# Side-chain changes in a nanobody against a PqqD family protein

The target is a bacterial PqqD family protein, or possibly one domain of it.

Target sequence: MARPPANLLERVPRPRVEHFIQPETGRVTLKVPRFENRLLRRLFGWLNRSPTVDFRLDEIGSFVWLRMDGARTVGRISEETRAHFGQRVEPAYERVGLFCRNLLRDGLIRLDGSEPAR

Starting nanobody, numbered sequentially along the chain: QVQLQESGGGLVQPGGSLRLSCAASGLISSITEMGWFRQAPGKEREFVAMINPIFGSTDYADSVKGRFTISRDNGKNTVYLQMDSLKPEDTAVYYCAASSEIGFLYYDAKAYDSWGQGTQVTVSS

The predicted pose of the binder on its target:
Amino acid sequence: MARPPANLLERVPRPRVEHFIQPETGRVTLKVPRFENRLLRRLFGWLNRSPTVDFRLDEIGSFVWLRMDGARTVGRISEETRAHFGQRVEPAYERVGLFCRNLLRDGLIRLDGSEPAR
Amino acid sequence: QVQLQESGGGLVQPGGSLRLSCAASGLISSITEMGWFRQAPGKEREFVAMINPIFGSTDYADSVKGRFTISRDNGKNTVYLQMDSLKPEDTAVYYCAASSEIGFLYYDAKAYDSWGQGTQVTVSS
């Protein structure tokens, strides 16, 4: 597994889609729009058809997602993930970095280019 | 429950091609990710490729990138692995896998909750 570039670890992820949390498990489900076209999304809603598809994240993915708050860097999220899950997520920086890149690739998050103000 | 059945394995010369198929049945609406793994004799099962059927996004092990292509049919019932430029090192039993979740560790076999029986691919001169 490739080590994430250092500048990725300084980026700040934030969600681009809505989510809900299963109360009993803490698992995150992402609500991903079916269509990029706004008119099609409105039509599906008007016809009482779901305009979104649900994607459930696993336990570790849920933990990571919930820390994508527009304030934590990828590096900080990686450290918190390591602290919480221990060896299950080692090497934590590489794995959180990969997860973030995949979410970015799929349009589920965006990365801000600067550290948040202190 | 999801059932997975692989097909398309066989014997091929180095440089040749094969196309594996994985047909899903049962509770297929629960499938979020599908992948291919392989296991050579004496080795651990290793990640080959993954697809998210809704996004169409894919990922590949470095050892097969550029040579293998994962794809799906429109109904997401069948996933394919097109294997080109085959090498003797690609000889293995290939397994189809599916998950009901987006896995943090999708390259790890433990992230998948449904598995096929496997299909043998042999690359030899």

Every structure and binding outcome here comes from computation rather than measurement.

## Candidate 1

Problem: The binder's L105, in CDR3, rests against the target's R95. Is L105D likely to strengthen binding?

Solution: No, it is predicted to be neutral. D105 forms a salt bridge with R95, but that gain may only offset the lost packing and the cost of pulling water away from the charges. The starting sequence remains the working design.

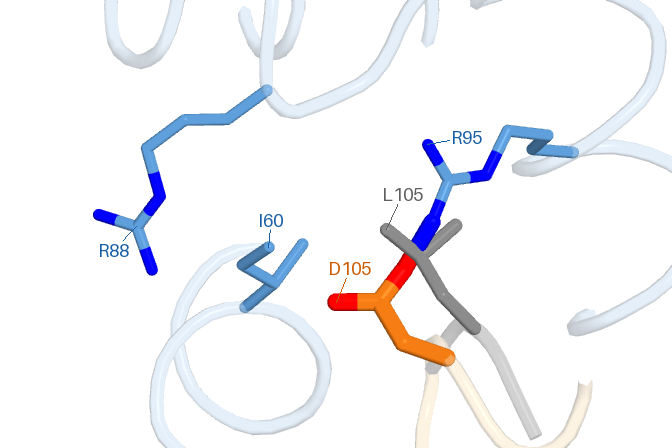
L105D near the target's I60, R88 and R95, with the old side chain gray, the new one orange and target residues blue. Here and below, any dashes link polar atoms that lie close in one sampled model; the text goes by what most predictions agree on, which may be fewer bonds.

## Candidate 2

Problem: The binder's Y107, in CDR3, lies against the target's M1, R95 and L98 and hydrogen-bonds to R95. What is the predicted binding outcome of Y107V?

Solution: Essentially unchanged binding. The short valine only grazes R95, which suggests that the tyrosine's contacts contribute little overall. Y107 stays.

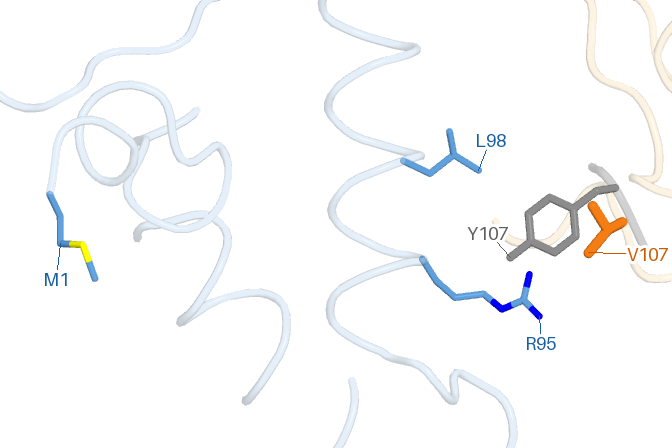
Y107V with the target's M1, R95 and L98.

## Candidate 3

Problem: In CDR3, the binder's F104 sits among the target's I60, G61, V64, R95, V96 and F99, with a backbone hydrogen bond to D58. The binder's Y106 touches L98 and hydrogen-bonds to N102. Can F104M with Y106H out-bind the working design?

Solution: No, the pair is predicted to fall short. M104 keeps the backbone bond but loses G61 and V64. H106 leaves L98 and N102 and only brushes D58, while the binder's Y107 loses its hydrogen bond to R95. Poorer coverage of the target's helices is a plausible cause, though neither change can be blamed alone. Both are dropped.

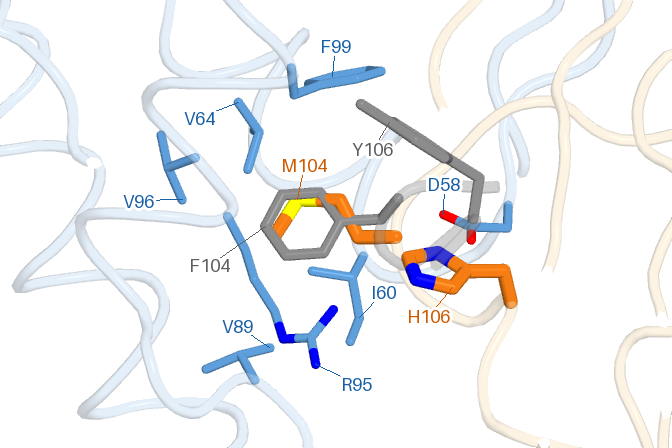
F104M and Y106H with the target's D58, I60, V64, V89, R95, V96 and F99.

## Candidate 4

Problem: The binder's Y106 has its ring on the target's L98 and its hydroxyl bonded to N102. Can Y106W be regarded as beneficial for engaging the target?

Solution: No, it is inconsequential in the model. Tryptophan lies against both L98 and N102 without the hydrogen bond. This spot appears to accommodate a larger ring without rewarding it, and the change is set aside.

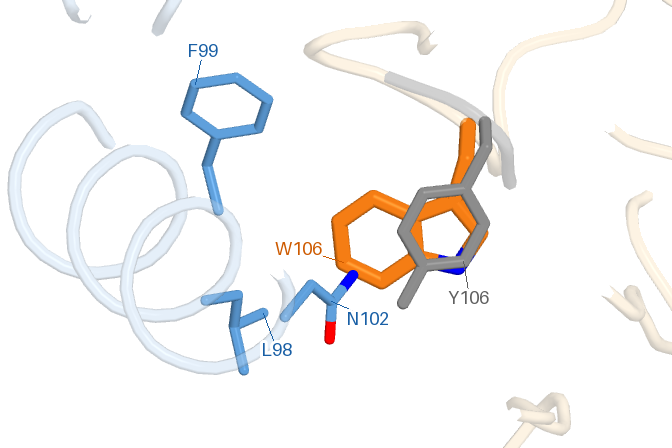
Y106W beside the target's L98, F99 and N102.

## Candidate 5

Problem: Phenylalanine lacks the hydroxyl through which the binder's Y106, resting on the target's L98, bonds to N102. Is Y106F likely to strengthen binding?

Solution: Yes, stronger binding is predicted. F106 touches only L98. A plain hydrophobic ring may suit that leucine better than tyrosine or the bulkier tryptophan, whose polar groups can be costly to shield from water. Y106F enters the working design.

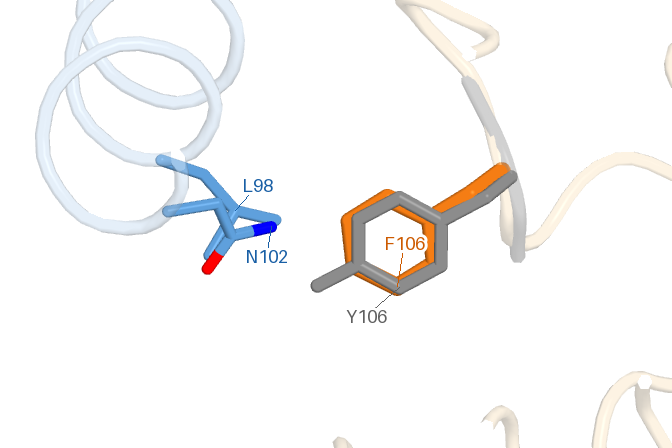
Y106F beside the target's L98 and N102.

## Candidate 6

Problem: The binder's E101, in CDR3, forms a salt bridge with the target's R27 and lies along R56, L57 and D58. How does predicted binding respond to E101Y?

Solution: It is impaired. Tyrosine still touches R56 and D58 but loses L57 and the salt bridge. With target arginines close by, a negative charge probably serves better than an aromatic ring. E101 stays.

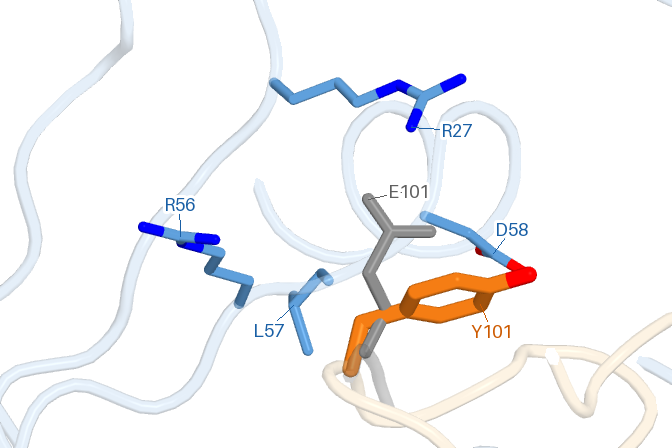
E101Y with the target's R27, R56, L57 and D58.

## Candidate 7

Problem: The binder's T32, in CDR1, contacts the target's F55, and its N52, in CDR2, just reaches D106. Can a variant carrying T32R and N52I out-bind the working design?

Solution: Yes, according to the prediction. R32 keeps the F55 contact and adds a hydrogen bond to the backbone of the target's D54, while I52 lightly touches the target's F55 and D106. Elsewhere, the binder's L105 gains contact with I60, and its E101 slips away from L57 and D58. Arginine's reach to the target strand may help, but the credit belongs to the pair. Both changes are carried forward.

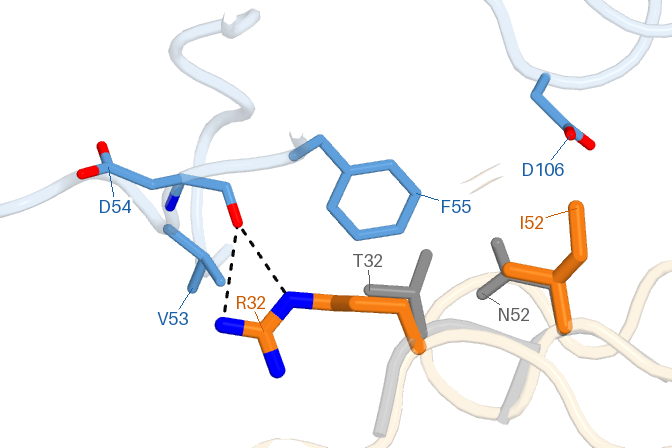
T32R and N52I with the target's V53, D54, F55 and D106.

## Candidate 8

Problem: The binder's I102, in CDR3, leans on the target's F55 and L57, and its backbone hydrogen-bonds to the backbone of R56 and D58. Would I102L be beneficial for engaging the target?

Solution: Yes, it is predicted to be beneficial. Leucine retains the backbone pairing and the L57 contact. No new contact explains the gain, though branching farther from the backbone may let the side chain fit more comfortably. I102L joins the working design.

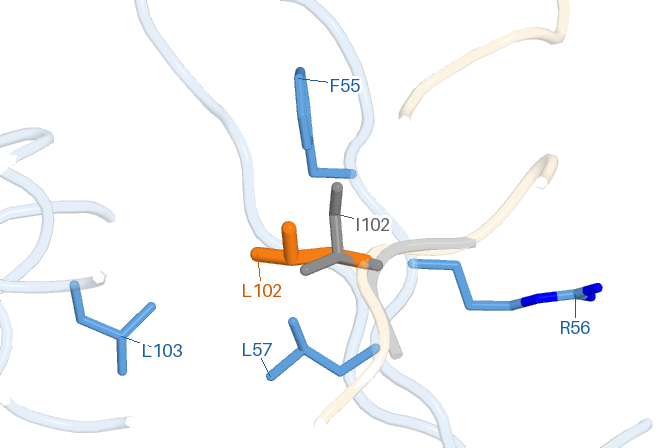
I102L with the target's F55, R56, L57 and L103.

## Candidate 9

Problem: The binder's L102 now sits against the target's L57, its backbone paired with R56 and D58. Is L102E likely to strengthen binding?

Solution: No, it is predicted to weaken binding greatly. Glutamate keeps the pairing and touches the target's F55 and L57, but the neighbouring binder residue E101 loses a salt bridge it has been making with R56. The likely trouble is a charge pressed against hydrophobic side chains, which cannot replace the water it gives up. L102 stays.

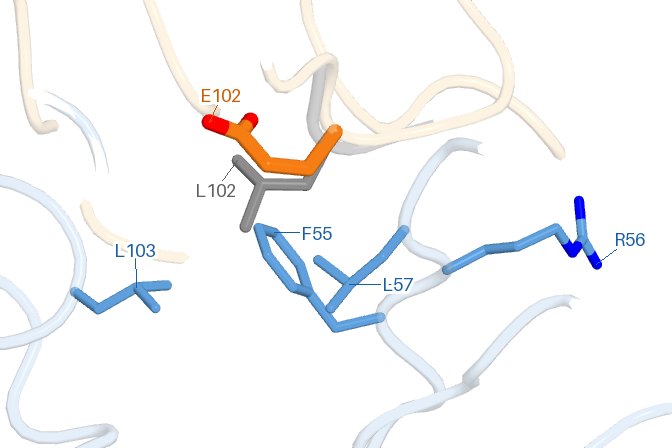
L102E with the target's F55, R56, L57 and L103.

## Candidate 10

Problem: The binder's S57, in CDR2, touches the target's R105 and hydrogen-bonds to D106. The binder's F104 occupies the patch formed by I60, G61, V64, R95, V96 and F99. What binding outcome is expected from S57D with F104M?

Solution: Severely impaired binding. M104 keeps the phenylalanine's partners this time. D57 makes a salt bridge with R105 but brings its negative charge close to D106. The binder also loses the T58 backbone hydrogen bond to R105, the Y107 bond to R95 and the I54 contact with V53.

Repulsion from D106 is a reasonable suspect, yet F104M appears in an earlier unfavorable pair too, so the causes cannot be separated. Neither change is kept.

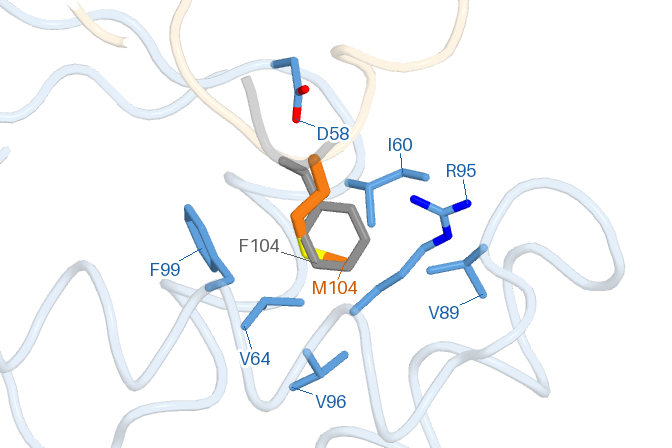
F104M with the target's D58, I60, V64, V89, R95, V96 and F99.

## Candidate 11

Problem: The binder's G103, in CDR3, has no side chain and hardly meets the target's D58. Can the G103L variant out-bind the working design?

Solution: Yes, in the model it can. Leucine settles against D58, the binder's F104 extends its contacts to V89, and the backbone of its L105 gains a hydrogen bond to D58. Meanwhile, the binder's I54 leaves V53 and its Y107 leaves L98. Replacing a flexible glycine may steady the loop and seat its neighbours better. G103L is adopted.

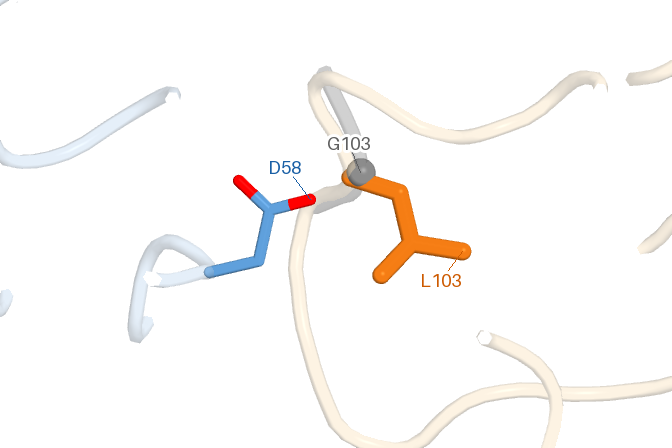
G103L beside the target's D58.

## Candidate 12

Problem: The binder's F55, in CDR2, nestles among the target's V32, F55, D106 and L108. Does F55Y count as beneficial for engaging the target?

Solution: No, it is predicted to be detrimental. Tyrosine keeps V32 and D106 but loses the target's F55 and L108. The added hydroxyl may fit poorly in this mostly hydrophobic patch and displace the ring. The working design keeps its phenylalanine.

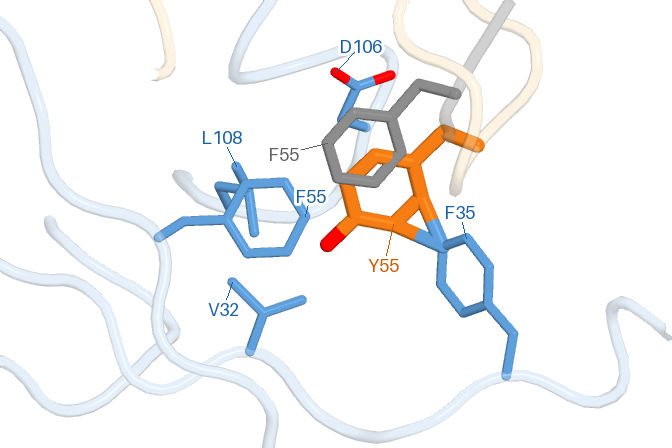
The binder's F55Y change with the target's V32, F35, F55, D106 and L108.

## Candidate 13

Problem: The binder's R32 rests on the target's F55 and hydrogen-bonds to the backbone of D54. Is R32Q likely to strengthen binding?

Solution: No, the predicted effect is about neutral. Glutamine keeps the target's F55 and hydrogen-bonds to both the backbone and side chain of R56. The binder's S30 and S100 gain backbone hydrogen bonds to R56, and its I52 sits more firmly on the target's F55.

In exchange, the binder's E101 loses its salt bridge with R56, its L103 leaves D58 and its F104 leaves V64. These shifts seem to cancel, suggesting that position 32 needs no positive charge. R32 stays.

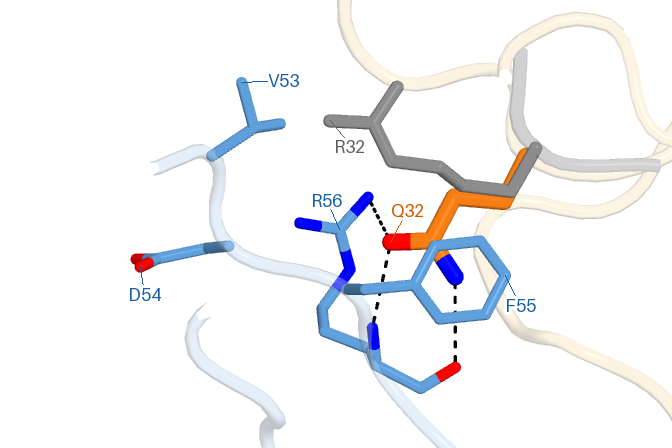
R32Q with the target's V53, D54, F55 and R56.

## Candidate 14

Problem: The ring of the binder's F55 contacts the target's V32, F55, D106 and L108. How should the predicted binding outcome of F55L be characterised?

Solution: As roughly unchanged. Leucine gives up V32 and L108 but holds D106 and the target's F55, against which the binder's I52 now also packs. Since tyrosine loses the target's F55 and fares worse, nonpolar contact with that ring may matter more than being aromatic. The change is not adopted.

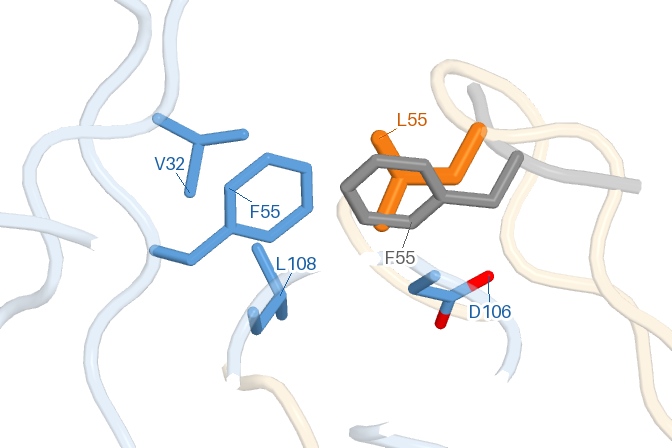
The binder's F55L change with the target's V32, F55, D106 and L108.

## Candidate 15

Problem: The binder's S57 hydrogen-bonds to the target's D106. Can the S57Y variant out-bind the working design?

Solution: No, it is predicted to fall far short. Tyrosine lies against N102 and R105 and hydrogen-bonds to N102, but the D106 bond disappears, as does the binder's T58 backbone bond to R105. That backbone bond is also lost in the candidate carrying S57D, so a small, uncharged serine may be what lets CDR2 sit close to this helix. S57 stays.

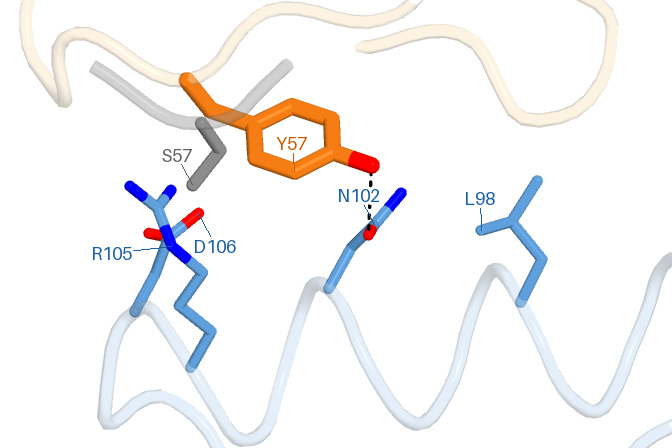
S57Y with the target's L98, N102, R105 and D106.

## The resulting design

The best design overall is candidate 11, which carries T32R, N52I, I102L, G103L and Y106F. Its predicted binding is far better than the starting nanobody's, and its interface is modelled with confidence.

Final sequence: QVQLQESGGGLVQPGGSLRLSCAASGLISSIREMGWFRQAPGKEREFVAMIIPIFGSTDYADSVKGRFTISRDNGKNTVYLQMDSLKPEDTAVYYCAASSELLFLFYDAKAYDSWGQGTQVTVSS

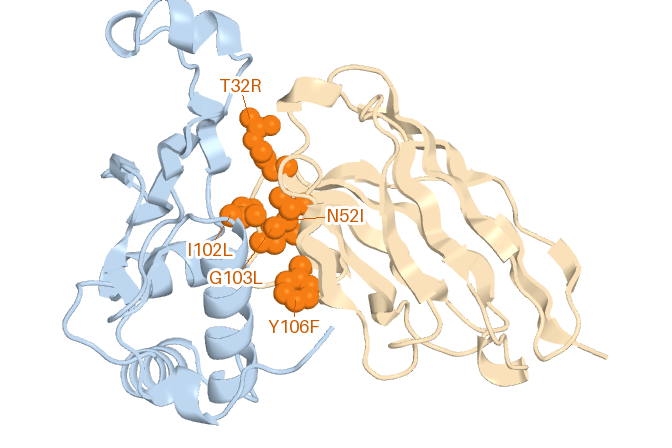
The whole final complex, with the target pale blue, the binder pale orange and the side chains that differ from the start as orange spheres.

## What this target wants from a binder

The predictions favor an interface centred on CDR3. The binder's E101 supplies a negative charge for the target's R27 and R56. Leucine at binder position 102 covers the target's F55 and L57 while its backbone pairs with R56 and D58, and leucine at 103 is preferred to glycine. The binder's F104 fills the helical patch around I60, V64, V89, V96 and F99, although it is never changed alone. At binder position 106, phenylalanine against L98 does better than tyrosine or tryptophan. Positions 105 and 107 appear more forgiving.

Outside CDR3, the models favor phenylalanine or leucine at binder position 55 against the target's F55, and a small serine at 57 that bonds to D106 and leaves T58 within reach of R105. Arginine or glutamine at binder position 32, alongside I52, can hydrogen-bond to the target's strand.

The predictions argue against removing the binder's charge at 101, introducing one at 102, adding a hydroxyl at 55, or placing bulk, and possibly an acid, at 57. A new salt bridge or hydrogen bond is not enough to improve predicted binding here, while well-placed hydrophobic side chains repeatedly do.